Designing a nanobody against a gammaproteobacterial response regulator

The site on this two-component response regulator from Gammaproteobacteria posed a problem of mixed chemistry. It is a largely helical surface where hydrophobic side chains lie among acidic ones, so a binder has to cover the former without stranding the latter away from water or a polar partner.

Target sequence: MRSKLLIVEGNQDIAGILADYFEVQGAEVDFATNGELGFKLALESNFDAIILDLMLPKMDGLSVAKELRKQGCTTPILMLTALDDKQDLLNGFESGADDYLAKPFDLDVLNARISALIKRQQGRRSLRHIKIRQPRVKHG

Starting nanobody: QVQLQESGGGLVQAGGSLRLSCVASGRSISDYTMVWFRQAPGKERKFVAAIHRSNTMYAESVKGRFTISRDNAKNTVHLQMNSLKPEDTAVYYCHSGDGSKKHHYWGKGTQVTVSS

Here is the predicted structure of the unmutated complex.
């Protein structure tokens, strides 16, 4: 089954490189060039993971992650952040992001991190039938 | 209609250098992402370097040793490979996509062999 990824990245050149890379890896990729569009697309479609740049026009990545979680979105989020932003890493986890990767980053490491997040979410879905009841329908 | 042709591969001793070229036709490279991938025998194709307009990205294993560049006048992308290691031995492929669309164009590949 092909993974479906949302890439939220304001730099179109970087977005293009990411798209070609992940499509060669077998993924289906959609884009948002700013946080507002990323938020909208993440709610309108089912993605297996979101690659979310922290520094976005209009609506920053922390705000996107927080608002998605408020809307009940459980899609794994990997945040791309600047190397010197230890505090942004901590704020990212408070926002509901599941992992982060500092810029500049290795595309193979990004792929490995994304794959791990998708696999963990699939395992989490399998485990939700153990003693602890969860909603069977994910909120929007 | 899009065609990519690589050249510049060969046999080189460890520590040496090679310069690969990828000539494109049917598409202006200035408007599209151009990527080098490599495939070692028995292994999956792996990302090496990419260029789109002013932005470049490199696999960690090649950073500082390889440089991707382009010559828009000749519609050619180059990969300068310095400080080559036996682990760099692979067929190197030039790739161009149409940005999240289903069209992916590949060259035939050029063999690079690095002897210890």
């Amino acid at each position: 089954m092909r993974s479906k990824l949302l890439i939220v990245e304001g730099n179109q050149d970087i977005a293009g490189i990411l798209a070609d890379y992940f499509e060669v890896q077998g993924a289906e990729v959609d884009f948002a060039t700013n946080g507002e569009l990323g938020f909208k697309l993440a709610l309108e479609s089912n993605f297996d993971a979101i690659i979310l740049d922290l520094m976005l026009p209009k609506m920053d990545g922390l705000s996107v992650a927080k608002e998605l979680r408020k809307q009940g979105c459980t899609t794994p989020i990997l945040m791309l952040t600047a190397l010197d932003d230890k505090q942004d890493l901590l704020n990212g986890f408070e926002s509901g992001a599941d992992d982060y990767l500092a810029k500049p980053f290795d595309l193979d490491v990004l792929n490995a991190r994304i794959s791990a997040l998708i696999k963990r979410q699939q395992g989490r879905r399998s485990l939700r039938h153990i003693k602890i009841r969860q909603p069977r329908v994910k909120h929007g | 209609q899009v065609q990519l042709q690589e050249s510049g591969g060969g046999l080189v001793q460890a520590g040496g250098s090679l310069r690969l070229s990828c000539v494109a036709s049917g598409r202006s490279i200035s408007d599209y992402t151009m990527v080098w991938f490599r495939q070692a025998p028995g292994k999956e194709r792996k990302f090496v370097a990419a260029i789109h307009r002013s932005n470049t990205m490199y696999a960690e294993s090649v950073k500082g040793r390889f440089t991707i560049s382009r010559d828009n006048a000749k519609n050619t992308v180059h990969l300068q490979m310095n400080s080559l290691k036996p682990e760099d031995t692979a067929v190197y492929y030039c790739h161009s996509g149409d940005g999240s669309k289903k069209h992916h164009y590949w060259g035939k590949g050029t063999q690079v062999t690095v002897s210890s």

Every structure and outcome described here was computed, and none was measured. Residues are numbered sequentially along each chain, not by an antibody scheme.

In the starting model, the nanobody's CDR2 lay over target Asp13, Ile14 and Ile17, and CDR3 near target Asp20 and Glu23. Its framework covered target Tyr21, Val24 and Leu107. Each step altered the best design so far, called the reference, and was compared with it. All substitutions are in the nanobody.

Step 1. Lys101Asn, in CDR3, made a poorer predicted binder. Both side chains only grazed target Glu23, so the contacts did not explain the result, although losing a positive charge near an acidic surface may have mattered. The starting design remained the reference.

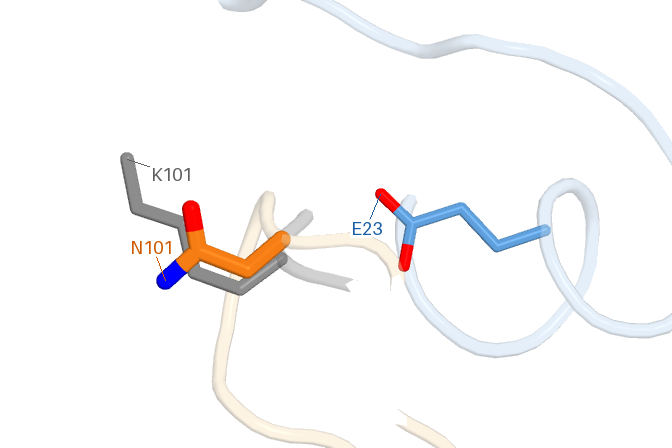
Lys101Asn near target Glu23, with the old side chain gray, the new one orange and target residues blue. Dashes in these pictures mark polar contacts in a single prediction; the text goes by what most predictions agree on, which may be fewer bonds.

Step 2. With Gly99Ser, also in CDR3, computed binding went up. The glycine had brushed target Asp20, whereas the serine brushed Ala19 and Glu23. Such light contacts suggest an indirect benefit, perhaps a less flexible loop. This became the reference.

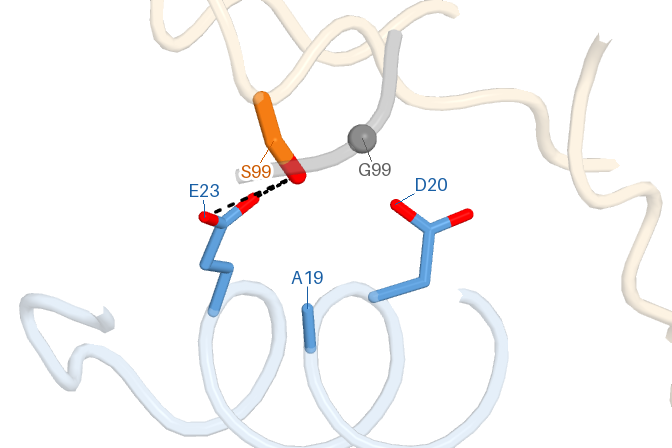
Gly99Ser beside target Ala19, Asp20 and Glu23.

Step 3. Arg53Asp/Asn55Trp/Ser99Gly/His104Thr was a far poorer predicted binder, and was not kept. It could not be placed reliably on the target. In the reference, Arg53 formed a salt bridge and Asn55 a hydrogen bond with target Asp13, while His104 hydrogen-bonded to target Glu23. Replacing all three, with an acid now near Asp13, plausibly hurt, but no single substitution could be blamed.

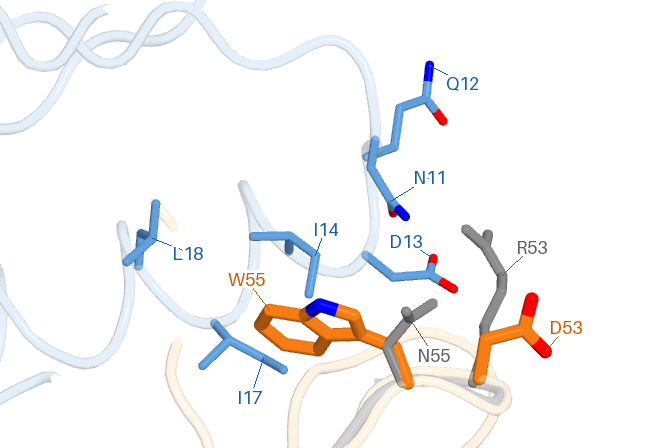
Asn55Trp and Arg53Asp laid onto the earlier design's pose, near target Asn11, Asp13 and Ile14.

Step 4. His52Leu, in CDR2, lowered computed binding and was set aside. Leucine kept the histidine's contacts with target Asp13 and Ile17 and added Gly16. However, the backbone hydrogen bond from nanobody Gly97 to target Asp20 disappeared, which may have outweighed the extra packing.

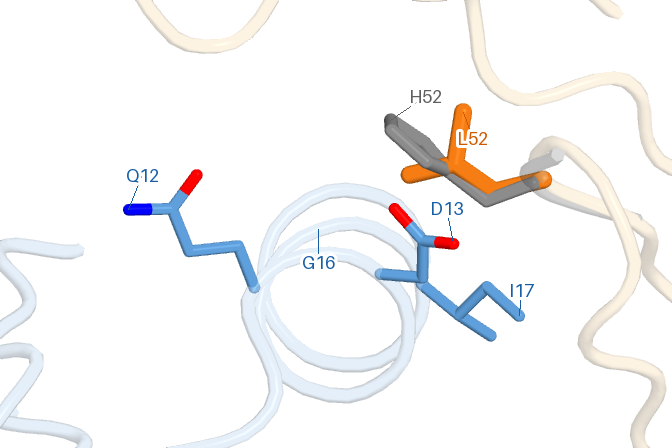
His52Leu against target Asp13, Gly16 and Ile17.

Step 5. Ser99Lys gave a poorer predicted binder, so serine stayed. The lysine rested on target Ala19 but did not pair with Glu23. Elsewhere, nanobody Lys102 gained a salt bridge to target Asp30, and nanobody Glu60 lost a backbone hydrogen bond to target Asp106. Adding positive charge was evidently not enough.

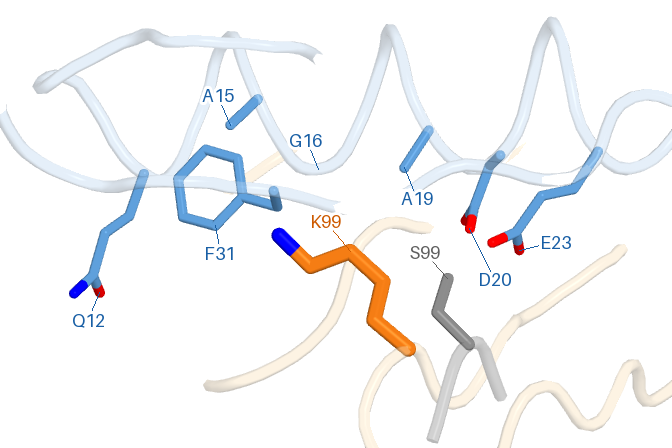
Ser99Lys near target Ala19, Asp20 and Glu23.

Step 6. Computed binding fell sharply with His52Leu/Arg53His/Met57Phe/Gly97Val, and the reference stood. No dependable complex emerged. The set removed the Arg53 salt bridge and put a rigid ring where Met57 had fitted against target Ile17, Phe105 and Leu107. It also put a branched side chain at Gly97, whose backbone had bonded to target Asp20. Any of these could have contributed.

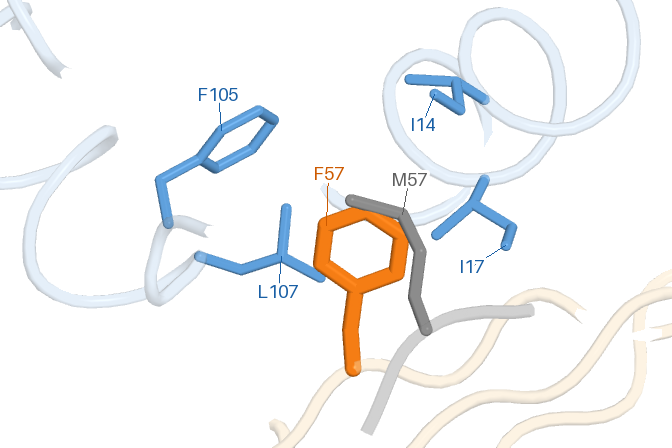
Met57Phe among target Ile14, Ile17, Phe105 and Leu107.

Step 7. Ala50Asp/Arg53Tyr/Ser96Gln/Gly97Asn was a much poorer predicted binder and was dropped. Its position on the target was uncertain. Ala50 had sat against target Ile17, an unfavorable neighbor for a carboxylate. But the Arg53 salt bridge also went, and two small residues beside target Asp20 grew, so the cause was unresolved.

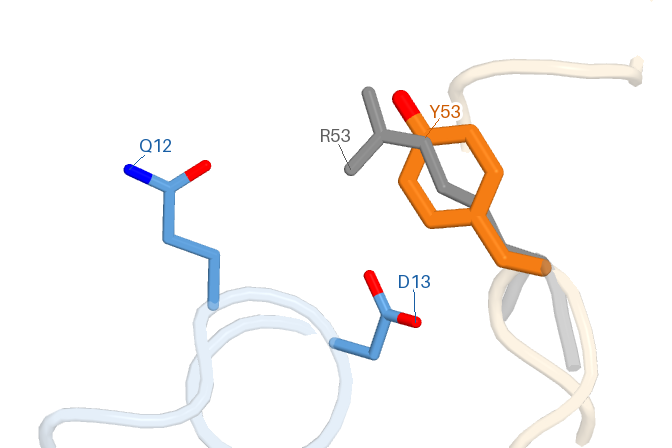
Arg53Tyr laid onto the earlier design's pose, beside target Gln12 and Asp13.

Step 8. Thr33Met, in CDR1, sent computed binding far down and was discarded. Threonine had touched target Gly16, Ile17 and Asp20, and methionine lost Ile17. Asp20 exchanged its bond to the nanobody's Gly97 backbone for bonds to His95 and His104. The longer side chain seems to have disturbed a close fit against the helix.

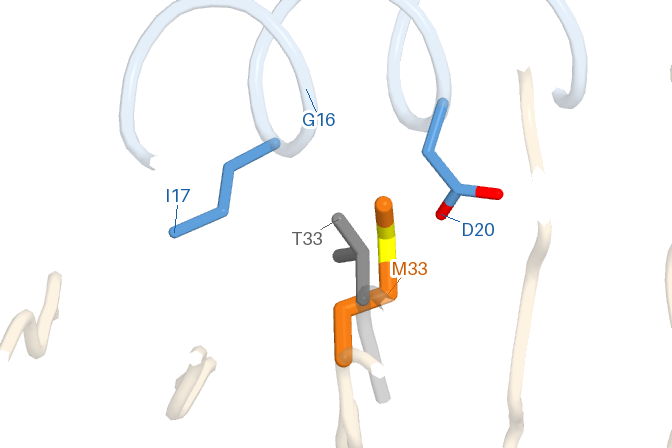
Thr33Met facing target Gly16, Ile17 and Asp20.

Step 9. Lys102Gln, in CDR3, produced a far poorer predicted binder, so lysine was retained. It had made a salt bridge with target Glu23 and a hydrogen bond to the backbone of target Val29. Glutamine bonded to target Arg2 instead, and the link from nanobody Gly97 to target Asp20 was lost. A neutral amide apparently could not replace a cation on this acidic edge.

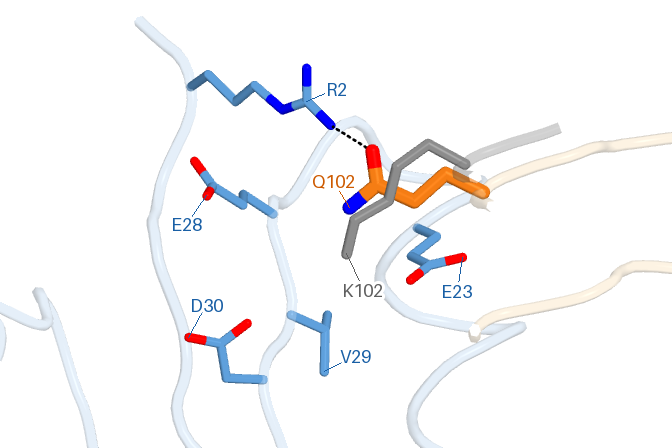
Lys102Gln near target Arg2, Glu23 and Val29.

Step 10. Asn55Glu, in CDR2, was a better predicted binder and became the reference. The side chain still lay against target Asp13 and Ile14, but its hydrogen bond moved from Asp13 to Asn11. Nanobody Ser54 took up Asp13, including through its backbone, and His95 bonded to target Asp20, while Glu60 lost its backbone bond to target Asp106. The rearranged network probably offset the cost of bringing two acids together.

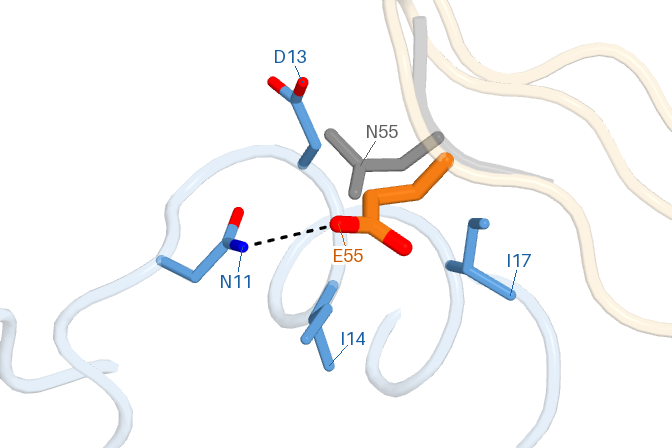
Asn55Glu beside target Asn11, Asp13 and Ile14.

Step 11. Computed binding rose with Val35Ala/His52Leu/Arg53Gly/Asp98Asn, and all four were carried forward. Leu52 added target Gly16 to its contacts, and nanobody Met57 reached target Leu18. Gly53 kept only a glancing contact with target Asp13, and Ser54 lost a hydrogen bond to it. Ala35 withdrew from target Asp20, while the now neutral residue 98 came just within reach of it. Since His52Leu alone had been unfavorable in step 4, its effect may depend on its neighbors, or the other substitutions may have supplied the gain.

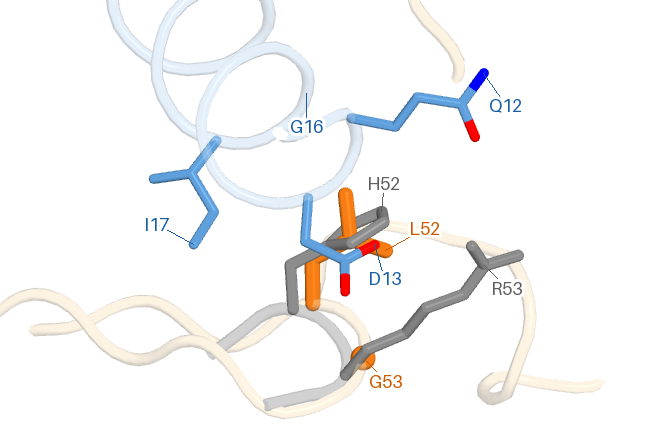
His52Leu and Arg53Gly over target Asp13, Gly16 and Ile17.

Step 12. Ala50Gly/Gly53Glu/Ser54Thr/Asn98Asp yielded a much poorer predicted binder and was not adopted. Gly50 had little hold on target Ile17, and nanobody Met57 lost target Ile14. Glu53 pressed against target Asp13, with Thr54 still marginal there, and Asp98 lay near target Asp20. Thinner hydrophobic packing and charge repulsion were both plausible causes, despite new CDR3 contacts with target Asp20 and Asp30.

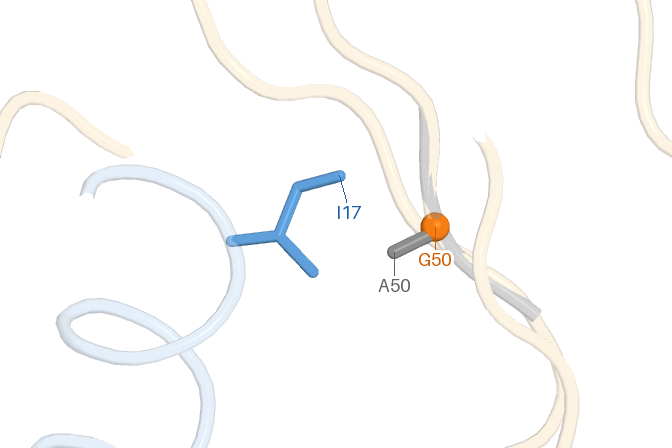
Ala50Gly next to target Ile17.

Step 13. With Thr33Tyr, computed binding dropped steeply, and threonine stayed. The variant had no trustworthy placement. Threonine had fitted against target Ile17 and Asp20, and the result suggested, as with methionine, little room for a large side chain.

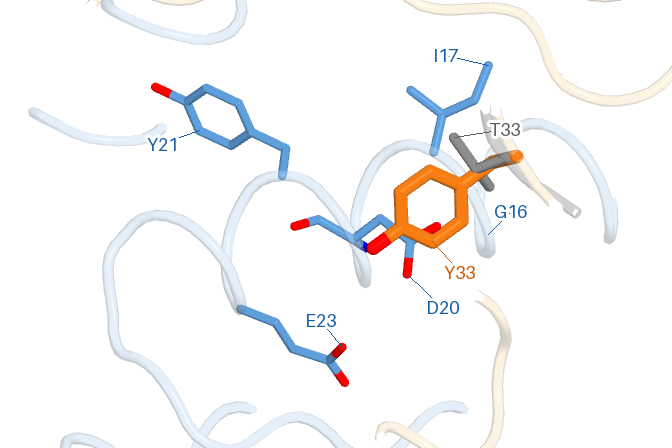
Thr33Tyr laid onto the earlier design's pose, near target Gly16, Ile17 and Asp20.

Step 14. Lys102Arg left computed binding essentially unchanged, and the reference was kept. Arginine lost both of lysine's bonds, to target Glu23 and the Val29 backbone, and approached the similarly charged target Arg2. Set beside the glutamine result, this suggested that positive charge here mattered more than those particular bonds.

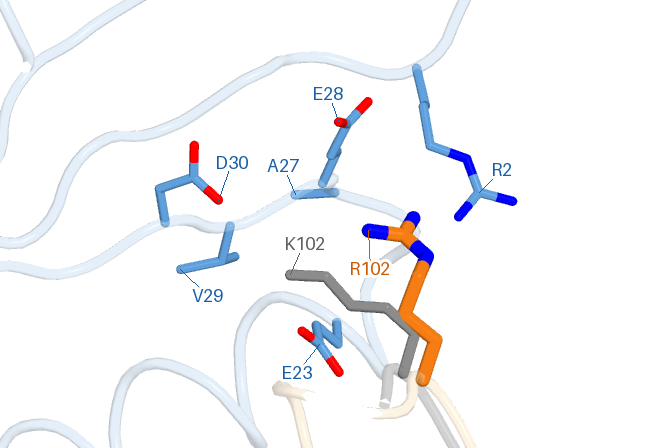
Lys102Arg near target Arg2, Glu23 and Val29.

Step 15. Thr33His was a poorer predicted binder and was not retained. Histidine preserved the contacts with target Ile17 and Asp20 and hydrogen-bonded to Asp20, as did nanobody His104. Nanobody Ala50, however, lost Ile17. The new bonds may have softened the cost of bulk, which was smaller than with methionine or tyrosine.

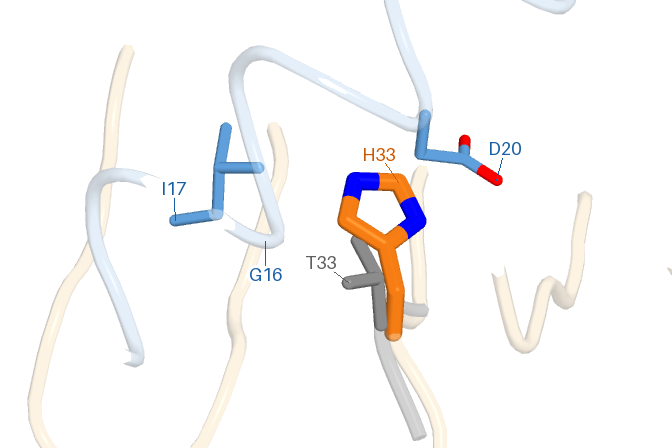
Thr33His against target Ile17 and Asp20.

Step 16. Ser99His made no appreciable difference to computed binding, so serine remained. Where serine had only skimmed the target, histidine lay against Ala19, Glu23, Val29 and Phe31 and hydrogen-bonded to Glu23 and the Val29 backbone. Nanobody Met57 meanwhile lost target Ile14, so gains at the rim may have been cancelled at the center.

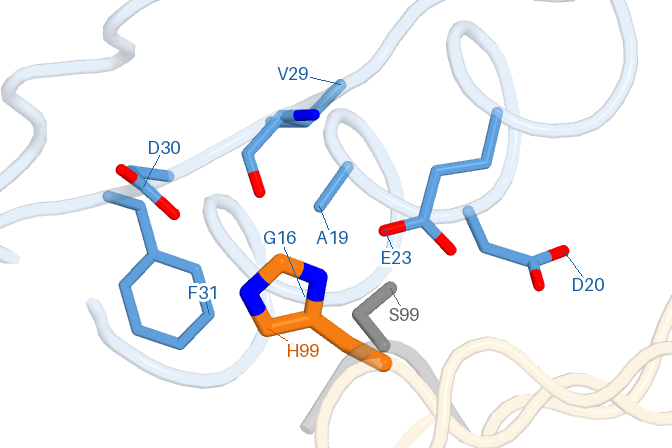
Ser99His among target Ala19, Glu23, Val29 and Phe31.

Step 17. Computed binding went down with Leu52Ile, and leucine was kept. Isoleucine held target Asp13 and Ile17 but lost Gly16. Nanobody Thr33 also lost target Asp20 and Met57 lost target Leu18, although His95 gained Asp20. Branching nearer the backbone probably fitted the helix less well.

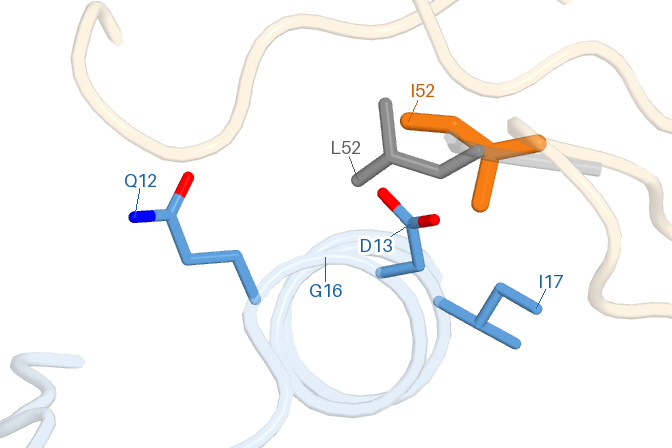
Leu52Ile over target Asp13, Gly16 and Ile17.

The best design overall came from step 11 and carried Val35Ala/His52Leu/Arg53Gly/Asn55Glu/Asp98Asn/Gly99Ser. It was a far better predicted binder than the start, with a confidently modelled interface.

Final nanobody: QVQLQESGGGLVQAGGSLRLSCVASGRSISDYTMAWFRQAPGKERKFVAAILGSETMYAESVKGRFTISRDNAKNTVHLQMNSLKPEDTAVYYCHSGNSSKKHHYWGKGTQVTVSS

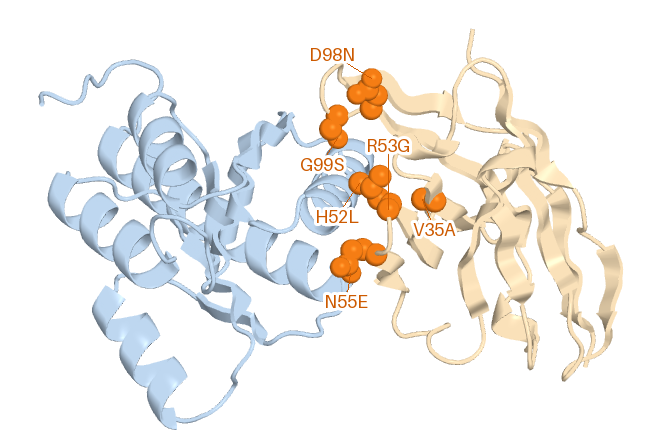
The final complex, with the target pale blue, the nanobody pale orange and side chains that differ from the start as orange spheres.

For this target, the predictions favor close hydrophobic packing around its Ile17. That came from a compact Thr33, a small Ala50, leucine rather than isoleucine at 52 in the final context, and Met57, which also reached target Ile14, Leu18 and Leu107. Framework Phe37, Phe47 and Trp106, with His95, covered target Tyr21, Val24 and Leu107, though these four were never varied.

At the polar edges, the predictions favor glutamate at nanobody position 55, bonded to target Asn11, and a positive side chain at 102, near target Glu23, which His104 also engaged. Serine was sufficient at 99, where histidine added no predicted benefit and lysine was unfavorable. The models argue against enlarging residue 33 or removing the positive charge at 101 or 102. More tentatively, since these came only in combinations, they disfavor acids at 50 and 53 and replacing Gly97. Extra contacts did not reliably improve computed binding, especially when packing around the target's helix loosened.